# Fitting a nanobody to a strand surface of mixed chemistry

A surface built from β-strands can put greasy side chains right beside hydroxyls, charges and exposed backbone. A binder has to cover the greasy parts without burying polar groups that then lack a partner. That is the problem at this site on a type II secretory pathway protein from Aliiglaciecola, and the binder is a 114-residue nanobody. All the complexes here are computer models, and the outcomes are predictions drawn from them, not measurements.

Target sequence: MVKLLSASADSVIHEVYGARALHAAQSSMERNIKEAFPLTQDGSGSCDSLSTFSFASVPGLQNCLSVSSCTLTTGFVDETTQYYHFESTGICTAGKVTASRTVAVDAIVE

Starting nanobody: QVQLVETGGGLVQPGGSLRLSCTASGFEDGTPFLTWYRQAPGKQRELVAVIRSKGNLTNYTDSVRGRFTISRDNTKNMVYLQMNSLKPEDTAVYYCNVLITGSWGQGTQVTVSS

Backbone model:
């Protein structure tokens, strides 16, 4: 009984921090895409970057951080086609439990 | 089973250099990022450097930017941290991590002292 209860508590904690890690990853993914395709229409988006963000000041995500990247490939299909690859990993740690989740988005601009 | 072995730590004078190495074994390519963390006595582990596992994109915490360089040798499953212009505040145990599990190696001690 004690072993089962202990394993259940660890599993629930890992699932909670996994959900938080996913939220951190998705939040950074949205920021990552917004920086590559800004709404201002000045044509000055940015890619070919790797960024980190601490969620220490965000309620519910205080033990979380994210690592995000944007890579741009041109000339893959033709000279004007741009292929964007976005990856974002959220990591949350509580004691000895560390949970991470990764999300990825691809975008093609012709 | 992922195993992480950090080496290259030691005692060095301020302004000196060290090169840390990390071997990750039992790991399949699944994580997009490889990292170095450090933990000073009485402090939480902090992210120091990150490298994308494919390509050459890197980033660093502000306190080490311009002094530390993370790099990778894909043919040897090795991650490195070149540390230059070391300061006493860089004293810590350094850990590499592949960000998939909660597994940590033993770390390698770096001590910067006159």
């Amino acid at each position: 009984m004690v072993k089962l209860l202990s394993a259940s508590a660890d599993s629930v904690i890992h699932e909670v921090y996994g959900a938080r890690a996913l939220h951190a990853a998705q939040s950074s993914m949205e920021r990552n895409i917004k920086e590559a395709f800004p709404l201002t229409q000045d044509g000055s988006g940015s890619c070919d970057s790797l960024s980190t963000f601490s969620f220490a000041s965000v309620p519910g995500l205080q033990n979380c951080l994210s690592v995000s990247s944007c890579t741009l490939t041109t000339g893959f299909v033709d000279e004007t086609t741009q292929y964007y690859h976005f990856e974002s990993t959220g990591i949350c740690t509580a004691g000895k439990v560390t949970a991470s989740r990764t999300v990825a988005v691809d975008a093609i601009v012709e | 089973q992922v195993q992480l072995v950090e080496t290259g730590g030691g005692l060095v004078q301020p302004g000196g250099s060290l090169r840390l190495s990390c071997t990750a074994s039992g790991f399949e390519d699944g994580t997009p990022f490889l990292t170095w963390y450090r933990q000073a006595p009485g402090k939480q582990r902090e992210l120091v450097a990150v490298i994308r596992s494919k390509g050459n994109l890197t980033n660093y915490t502000d306190s080490v930017r311009g002094r530390f360089t993370i790099s990778r040798d894909n043919t040897k499953n090795m991650v490195y941290l070149q540390m230059n212009s070391l300061k006493p505040e860089d004293t810590a145990v350094y850990y590499c991590n592949v960000l998939i599990t909660g597994s940590w190696g033993q770390g390698t001690q770096v001590t910067v002292s006159s």

Numbering runs sequentially along each chain, without an antibody scheme. At the outset, the binder's CDR1 and CDR2 loops lie over the target's Leu50, Val67 and Glu87, while CDR3 reaches the target's Ile91 and Ser100. Each trial mutates the parent sequence, meaning the best design so far.

## 1. What does glycine do at binder position 50?

V50G makes the modelled interaction much weaker. The binder's Val50, in CDR2, rests against the target's Leu50 and Val67, and with glycine there the nanobody has no reliable placement. Removing the side chain probably leaves a hole between hydrophobic surfaces.

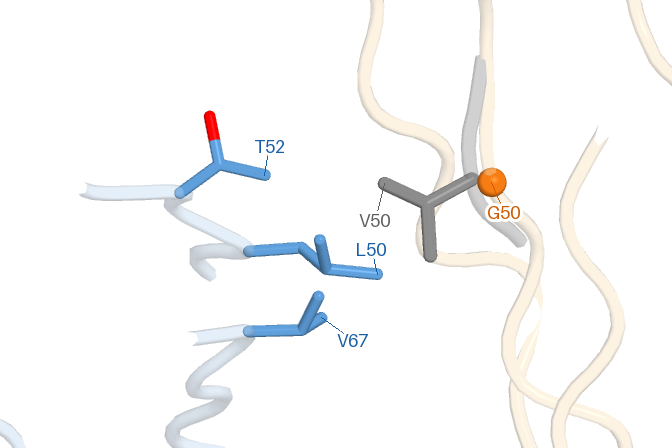
V50G laid onto the parent's pose near target Leu50, Thr52 and Val67, with the old side chain gray, the new one orange and target residues blue. Only one of the repeated predictions is pictured each time, with dashes for its possible hydrogen bonds; some don't hold up in repeat predictions, and the text doesn't count them.

## 2. How does threonine compare with leucine at position 57?

With L57T, the nanobody is expected to be a far weaker binder. Its Leu57, also in CDR2, lies along the target's Asp48, Ser49 and Leu50, whereas the variant finds no convincing pose. Threonine is shorter and more polar, so it likely covers this stretch poorly.

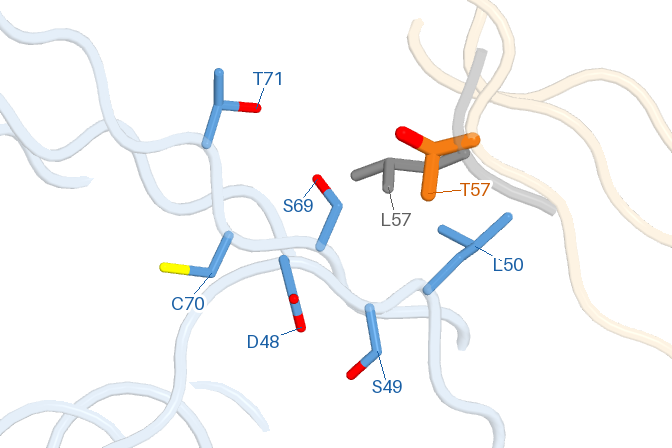
L57T beside target Asp48, Ser49 and Leu50.

## 3. What happens when CDR3 takes a glutamate?

G102E strengthens the modelled interaction. The binder's Gly102 only grazed the target's Thr98. Glutamate lies against Thr98 and Ala99, hydrogen-bonds to the backbone of Ser100 and forms a salt bridge with Arg101, all on the target. The binder's Leu99 also gains contact with target Val67. A long acidic side chain seems well suited to this polar strand, and G102E joins the parent sequence.

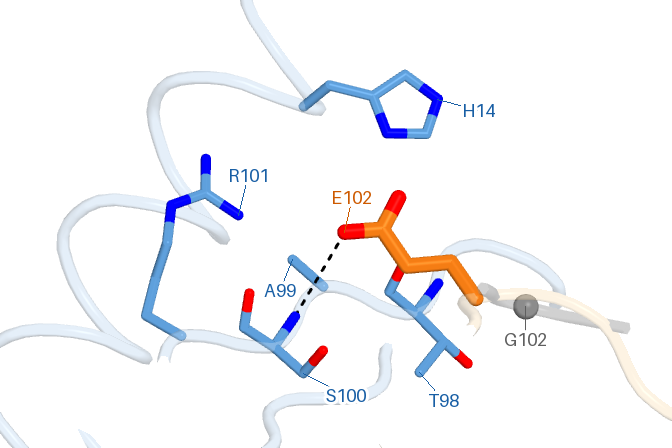
G102E with target His14, Thr98, Ala99, Ser100 and Arg101.

## 4. What comes of changing CDR1 and CDR2 together?

D29F/P32S/R52S is expected to be a much weaker binder, and its position on the target becomes uncertain. In the parent sequence, Asp29 has no consistent contact and Pro32 only brushes the target. The binder's Arg52 does more, hydrogen-bonding to target Ser69, touching Thr71 and pairing with Glu87. Losing that charge pair is a plausible cause, but the three mutations cannot be separated.

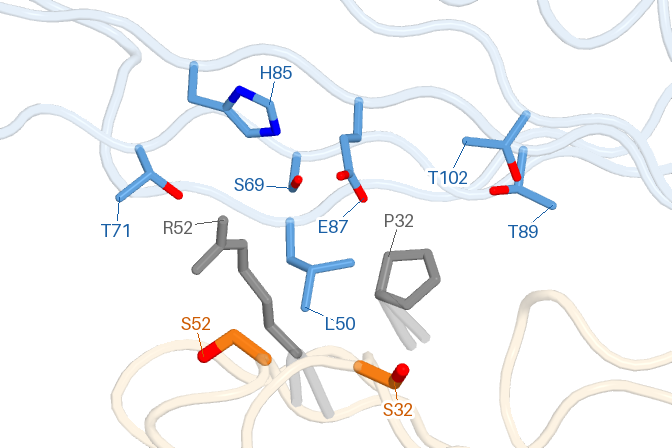
R52S and P32S near target Ser69, Thr71, Glu87 and Thr102.

## 5. What if charges are rearranged across all three loops?

Under F33K/R52S/I100D, the modelled interaction gets stronger. The binder's Phe33 covered a broad patch, including target Leu50, Val67 and Glu87. Lys33 keeps the Leu50 contact and takes over the Ser69 hydrogen bond and Glu87 salt bridge from the binder's Arg52, whose serine replacement just skims Leu50. The binder's Asp100, like the isoleucine before it, touches only lightly, and its Leu99 loses a backbone hydrogen bond to target Ser100.

Unlike in trial 4, Glu87 is offered a new positive partner, which may explain the difference. No single mutation can take the credit, and all three are carried forward.

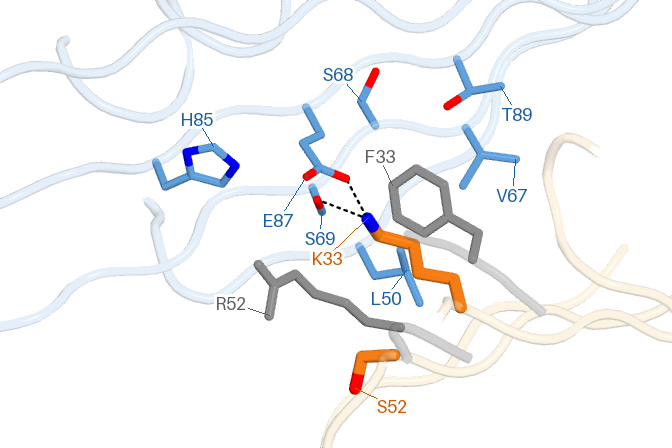
F33K and R52S around target Leu50, Ser69 and Glu87.

## 6. How does position 99 respond to threonine?

The modelled interaction gets much weaker with L99T. The binder's Leu99, in CDR3, now sits against target Val67 and Thr89, and threonine leaves the complex without a dependable arrangement. It probably offers too little nonpolar surface while bringing a hydroxyl into a greasy spot.

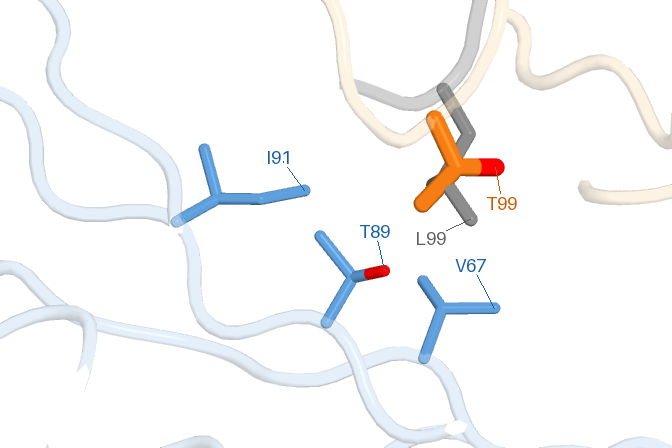
L99T facing target Val67, Thr89 and Ile91.

## 7. What does glycine do at position 101?

T101G is expected to be a stronger binder. The binder's Thr101 made only glancing contact with target Thr98 and Ser100, and glycine still brushes Thr98. The gain appears next door, where the binder's Glu102 adds a hydrogen bond to target Ser100. Glycine's backbone freedom may let CDR3 settle more closely. The parent sequence now includes T101G.

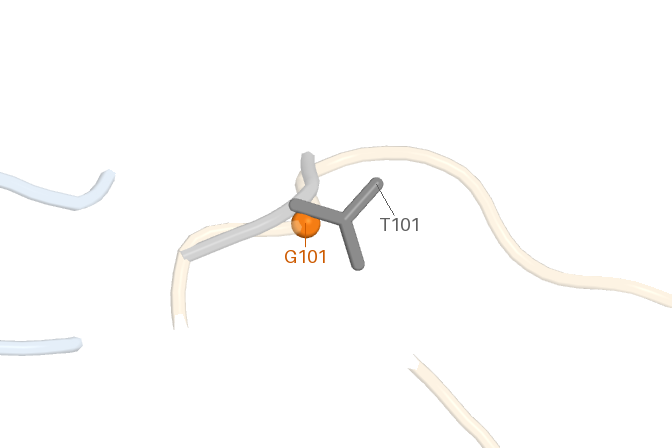
T101G, with no target residue close enough to be drawn.

## 8. What happens if arginine returns to position 52?

S52R weakens the modelled interaction sharply. Where the binder's serine skimmed target Leu50, arginine loosely touches Leu50, Ser69 and Thr71, without recovering its old hydrogen bond or salt bridge. The binder's Lys33 now fills that role, so a second bulky cation may bring only crowding and repulsion.

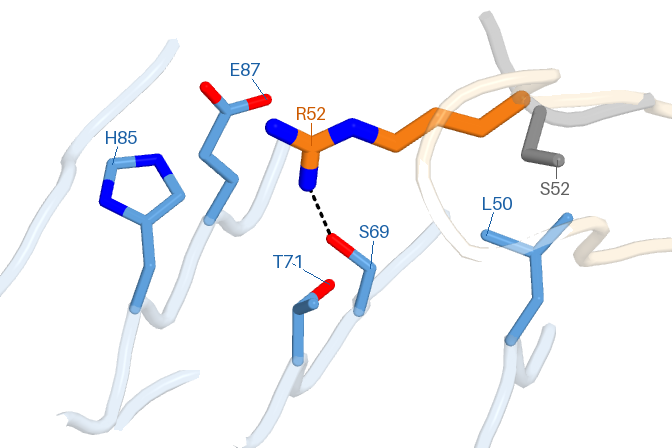
S52R near target Leu50, Ser69, Thr71 and Glu87.

## 9. How does serine compare with proline at position 32?

P32S leaves the modelled interaction about the same. Neither residue holds a steady contact from this CDR1 position, and a new hydrogen bond between binder Gln44 and target Asn63 brings no clear benefit. This hints that P32S was not the trouble in trial 4, although the background differs. The parent sequence keeps proline.

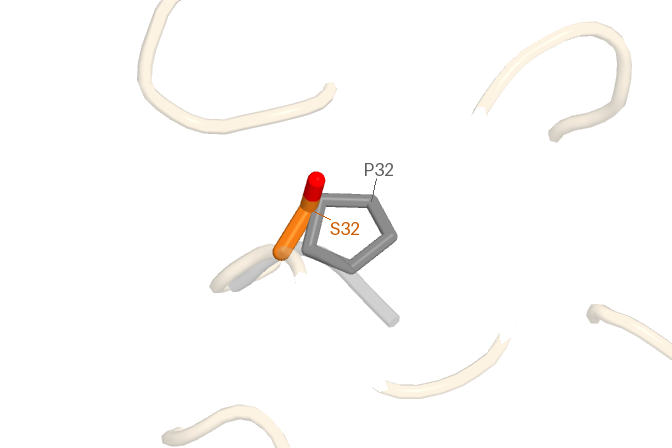
P32S, with no target residue near enough to appear.

## 10. What does glycine do at position 52?

The S52G variant is expected to be a far weaker binder. The light touch on target Leu50 disappears and the nanobody shifts. Binder Leu57 leaves target Asp48, while binder Asn59 and Asp100 lose their hydrogen bonds to target Leu50 and Ser100. Serine's own contact seems too small to explain this, so it may help hold CDR2 in shape.

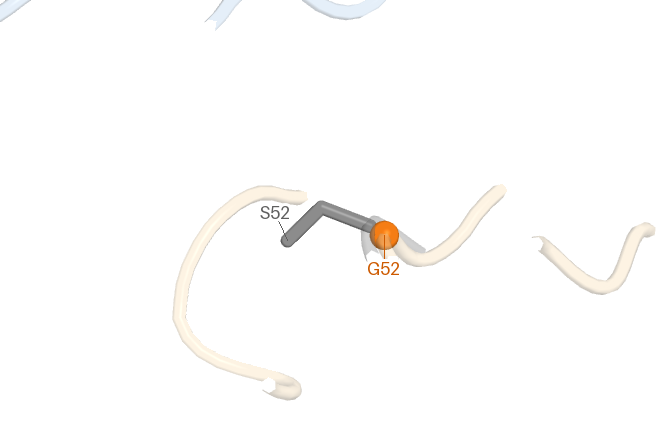
S52G, with the old binder laid onto the new pose and no target residue close enough to be drawn.

## 11. What follows from larger residues in CDR2 and CDR3?

With T58L/N59Y/D100Y, the modelled interaction gets much weaker, and no trustworthy pose emerges. The binder's Thr58 was marginal, but its Asn59 hydrogen-bonded to the backbone of target Leu50, and its Asp100 backbone bonded to target Ser100. Tyrosine rings could disrupt either close approach, though the blame cannot be assigned to one mutation.

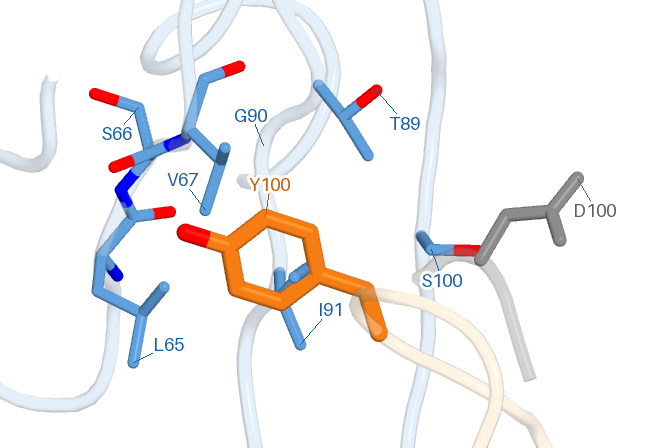
D100Y laid onto the parent's pose near target Val67, Thr89, Ile91 and Ser100.

## 12. Does the length of the acid at position 102 matter?

E102D is expected to be a weaker binder. By now the binder's Glu102 hydrogen-bonds to the target's helical His14 and to Ser100, backbone included, and lies against Thr98 and Ala99. Aspartate only grazes Thr98, and the binder's Trp104 loses its hydrogen bond to that residue. The charge is unchanged, which points to reach as the missing ingredient.

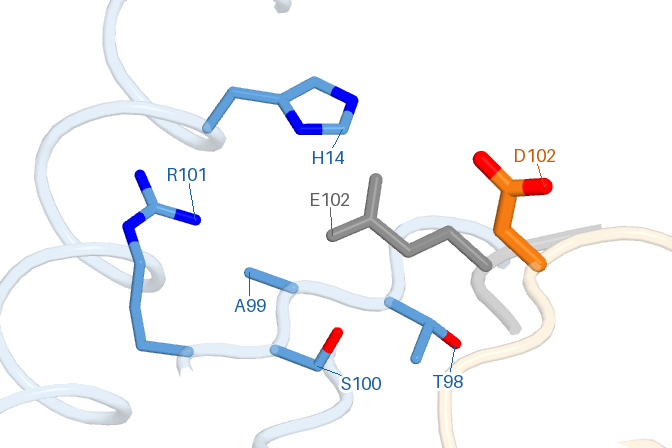
E102D with target His14, Thr98, Ala99 and Ser100.

## 13. How does arginine fare at position 59?

N59R makes the modelled interaction far weaker. The binder's Asn59 hydrogen-bonded to the backbone of target Leu50, but arginine finds no lasting contact, and the binder's framework Leu47 comes off target Leu65. A short amide seems to fit where a long cation cannot. N59Y may have met a similar size limit in trial 11.

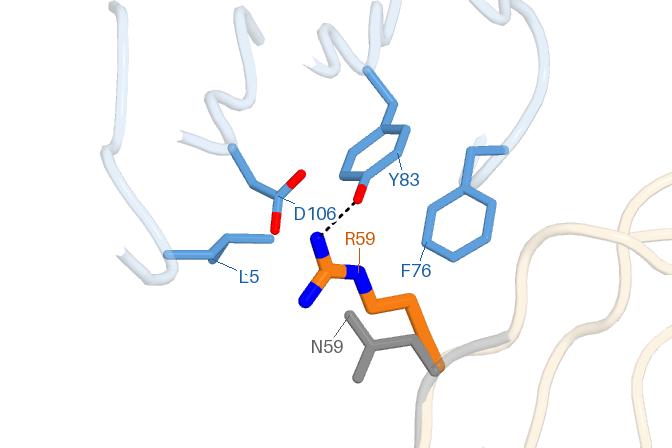
N59R, with the old binder laid onto the new pose, near target Leu5, Phe76, Tyr83 and Asp106.

## 14. How does alanine compare with valine at position 50?

V50A is expected to be a much weaker binder. As with glycine, the model cannot settle on a placement. A lone methyl group apparently cannot bridge the target's Leu50 and Val67 as the branched valine does.

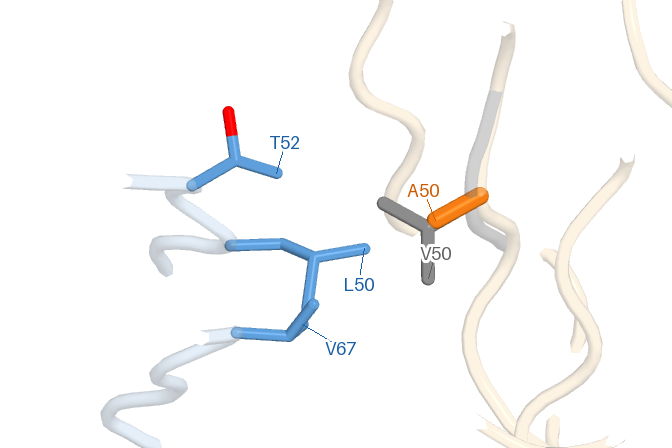
V50A laid onto the parent's pose near target Leu50, Thr52 and Val67.

## 15. Does branching matter at position 99?

The modelled interaction gets weaker with L99I, though less so than with threonine. Isoleucine still meets target Val67 and Thr89, but the binder's Lys33 loses its hydrogen bond to target Ser69, and its Val50 loses contact with Val67. Both isoleucine and threonine branch next to the backbone, a shape that may fit poorly here, with isoleucine's greater hydrophobicity softening the cost.

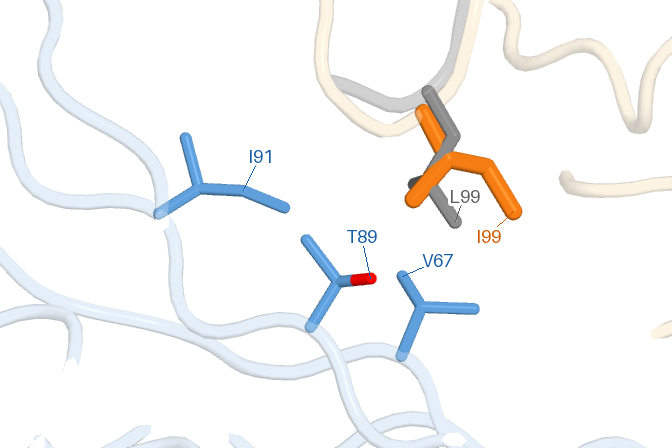
L99I against target Val67, Thr89 and Ile91.

## 16. What does histidine do at position 33?

K33H greatly weakens the modelled interaction and leaves the docking uncertain. The binder's Lys33 runs past target Leu50 to bond with Ser69 and Glu87. Histidine is shorter and mostly uncharged at neutral pH, so Glu87 probably goes unpaired. Phenylalanine was workable here earlier, but Arg52 then supplied the binder's charge.

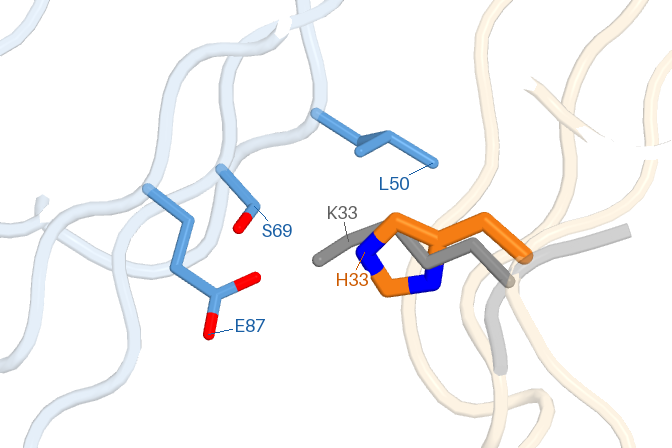
K33H near target Leu50, Ser69 and Glu87.

## 17. How does position 58 respond to methionine?

T58M produces no real change in the modelled interaction. Methionine, like threonine, only brushes target Leu50, so this binder side chain seems to contribute little. That shifts suspicion in trial 11 toward the tyrosines, though leucine was never tried alone. The parent sequence keeps threonine.

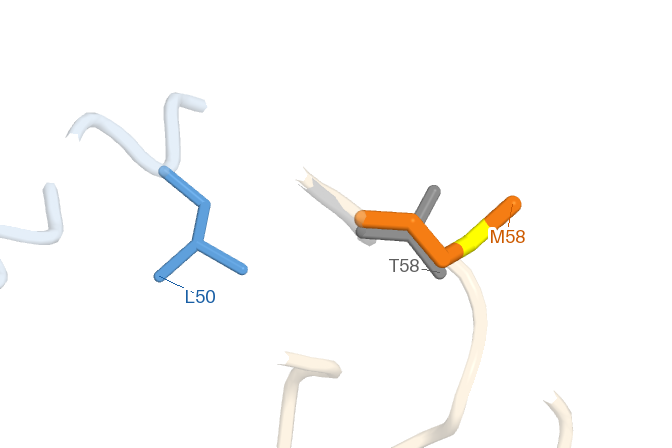
T58M beside target Leu50.

## What this target wants from a binder

The best design comes from trial 7 and carries F33K/R52S/I100D/T101G/G102E. It is expected to be a much stronger binder than the starting nanobody, and its interface is modelled with confidence.

Final nanobody: QVQLVETGGGLVQPGGSLRLSCTASGFEDGTPKLTWYRQAPGKQRELVAVISSKGNLTNYTDSVRGRFTISRDNTKNMVYLQMNSLKPEDTAVYYCNVLDGESWGQGTQVTVSS

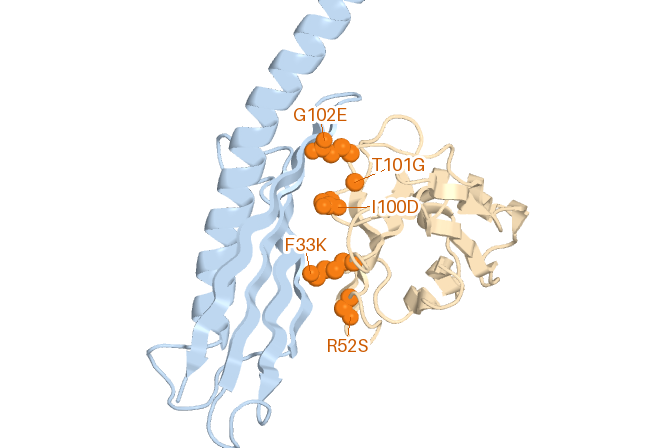
The final complex, with the target pale blue, the binder pale orange and side chains that differ from the start as orange spheres.

The predictions favor closely fitted aliphatic side chains at the center. The binder's Val50, Leu57 and Leu99 together cover the target's Leu50 and Val67 and their neighbors, while framework Leu47 meets target Thr52 and Leu65.

Around that core, they favor polar groups with the right reach. The target's Glu87 and Ser69 suit a single long cation, here the binder's Lys33, with a small serine at binder position 52. The backbone of target Leu50 suits the binder's Asn59. Target His14 and Ser100 suit a glutamate at binder position 102, preceded by a flexible glycine and flanked by hydrogen bonds from the binder's Asp100 backbone and Trp104.

Binder positions 32 and 58 tolerate the single swaps tried. The models argue against shrinking the hydrophobic core, β-branching at binder position 99, shortening the acid at 102, placing arginine at 59 or glycine at 52, and giving target Glu87 either no positive partner or two competing ones.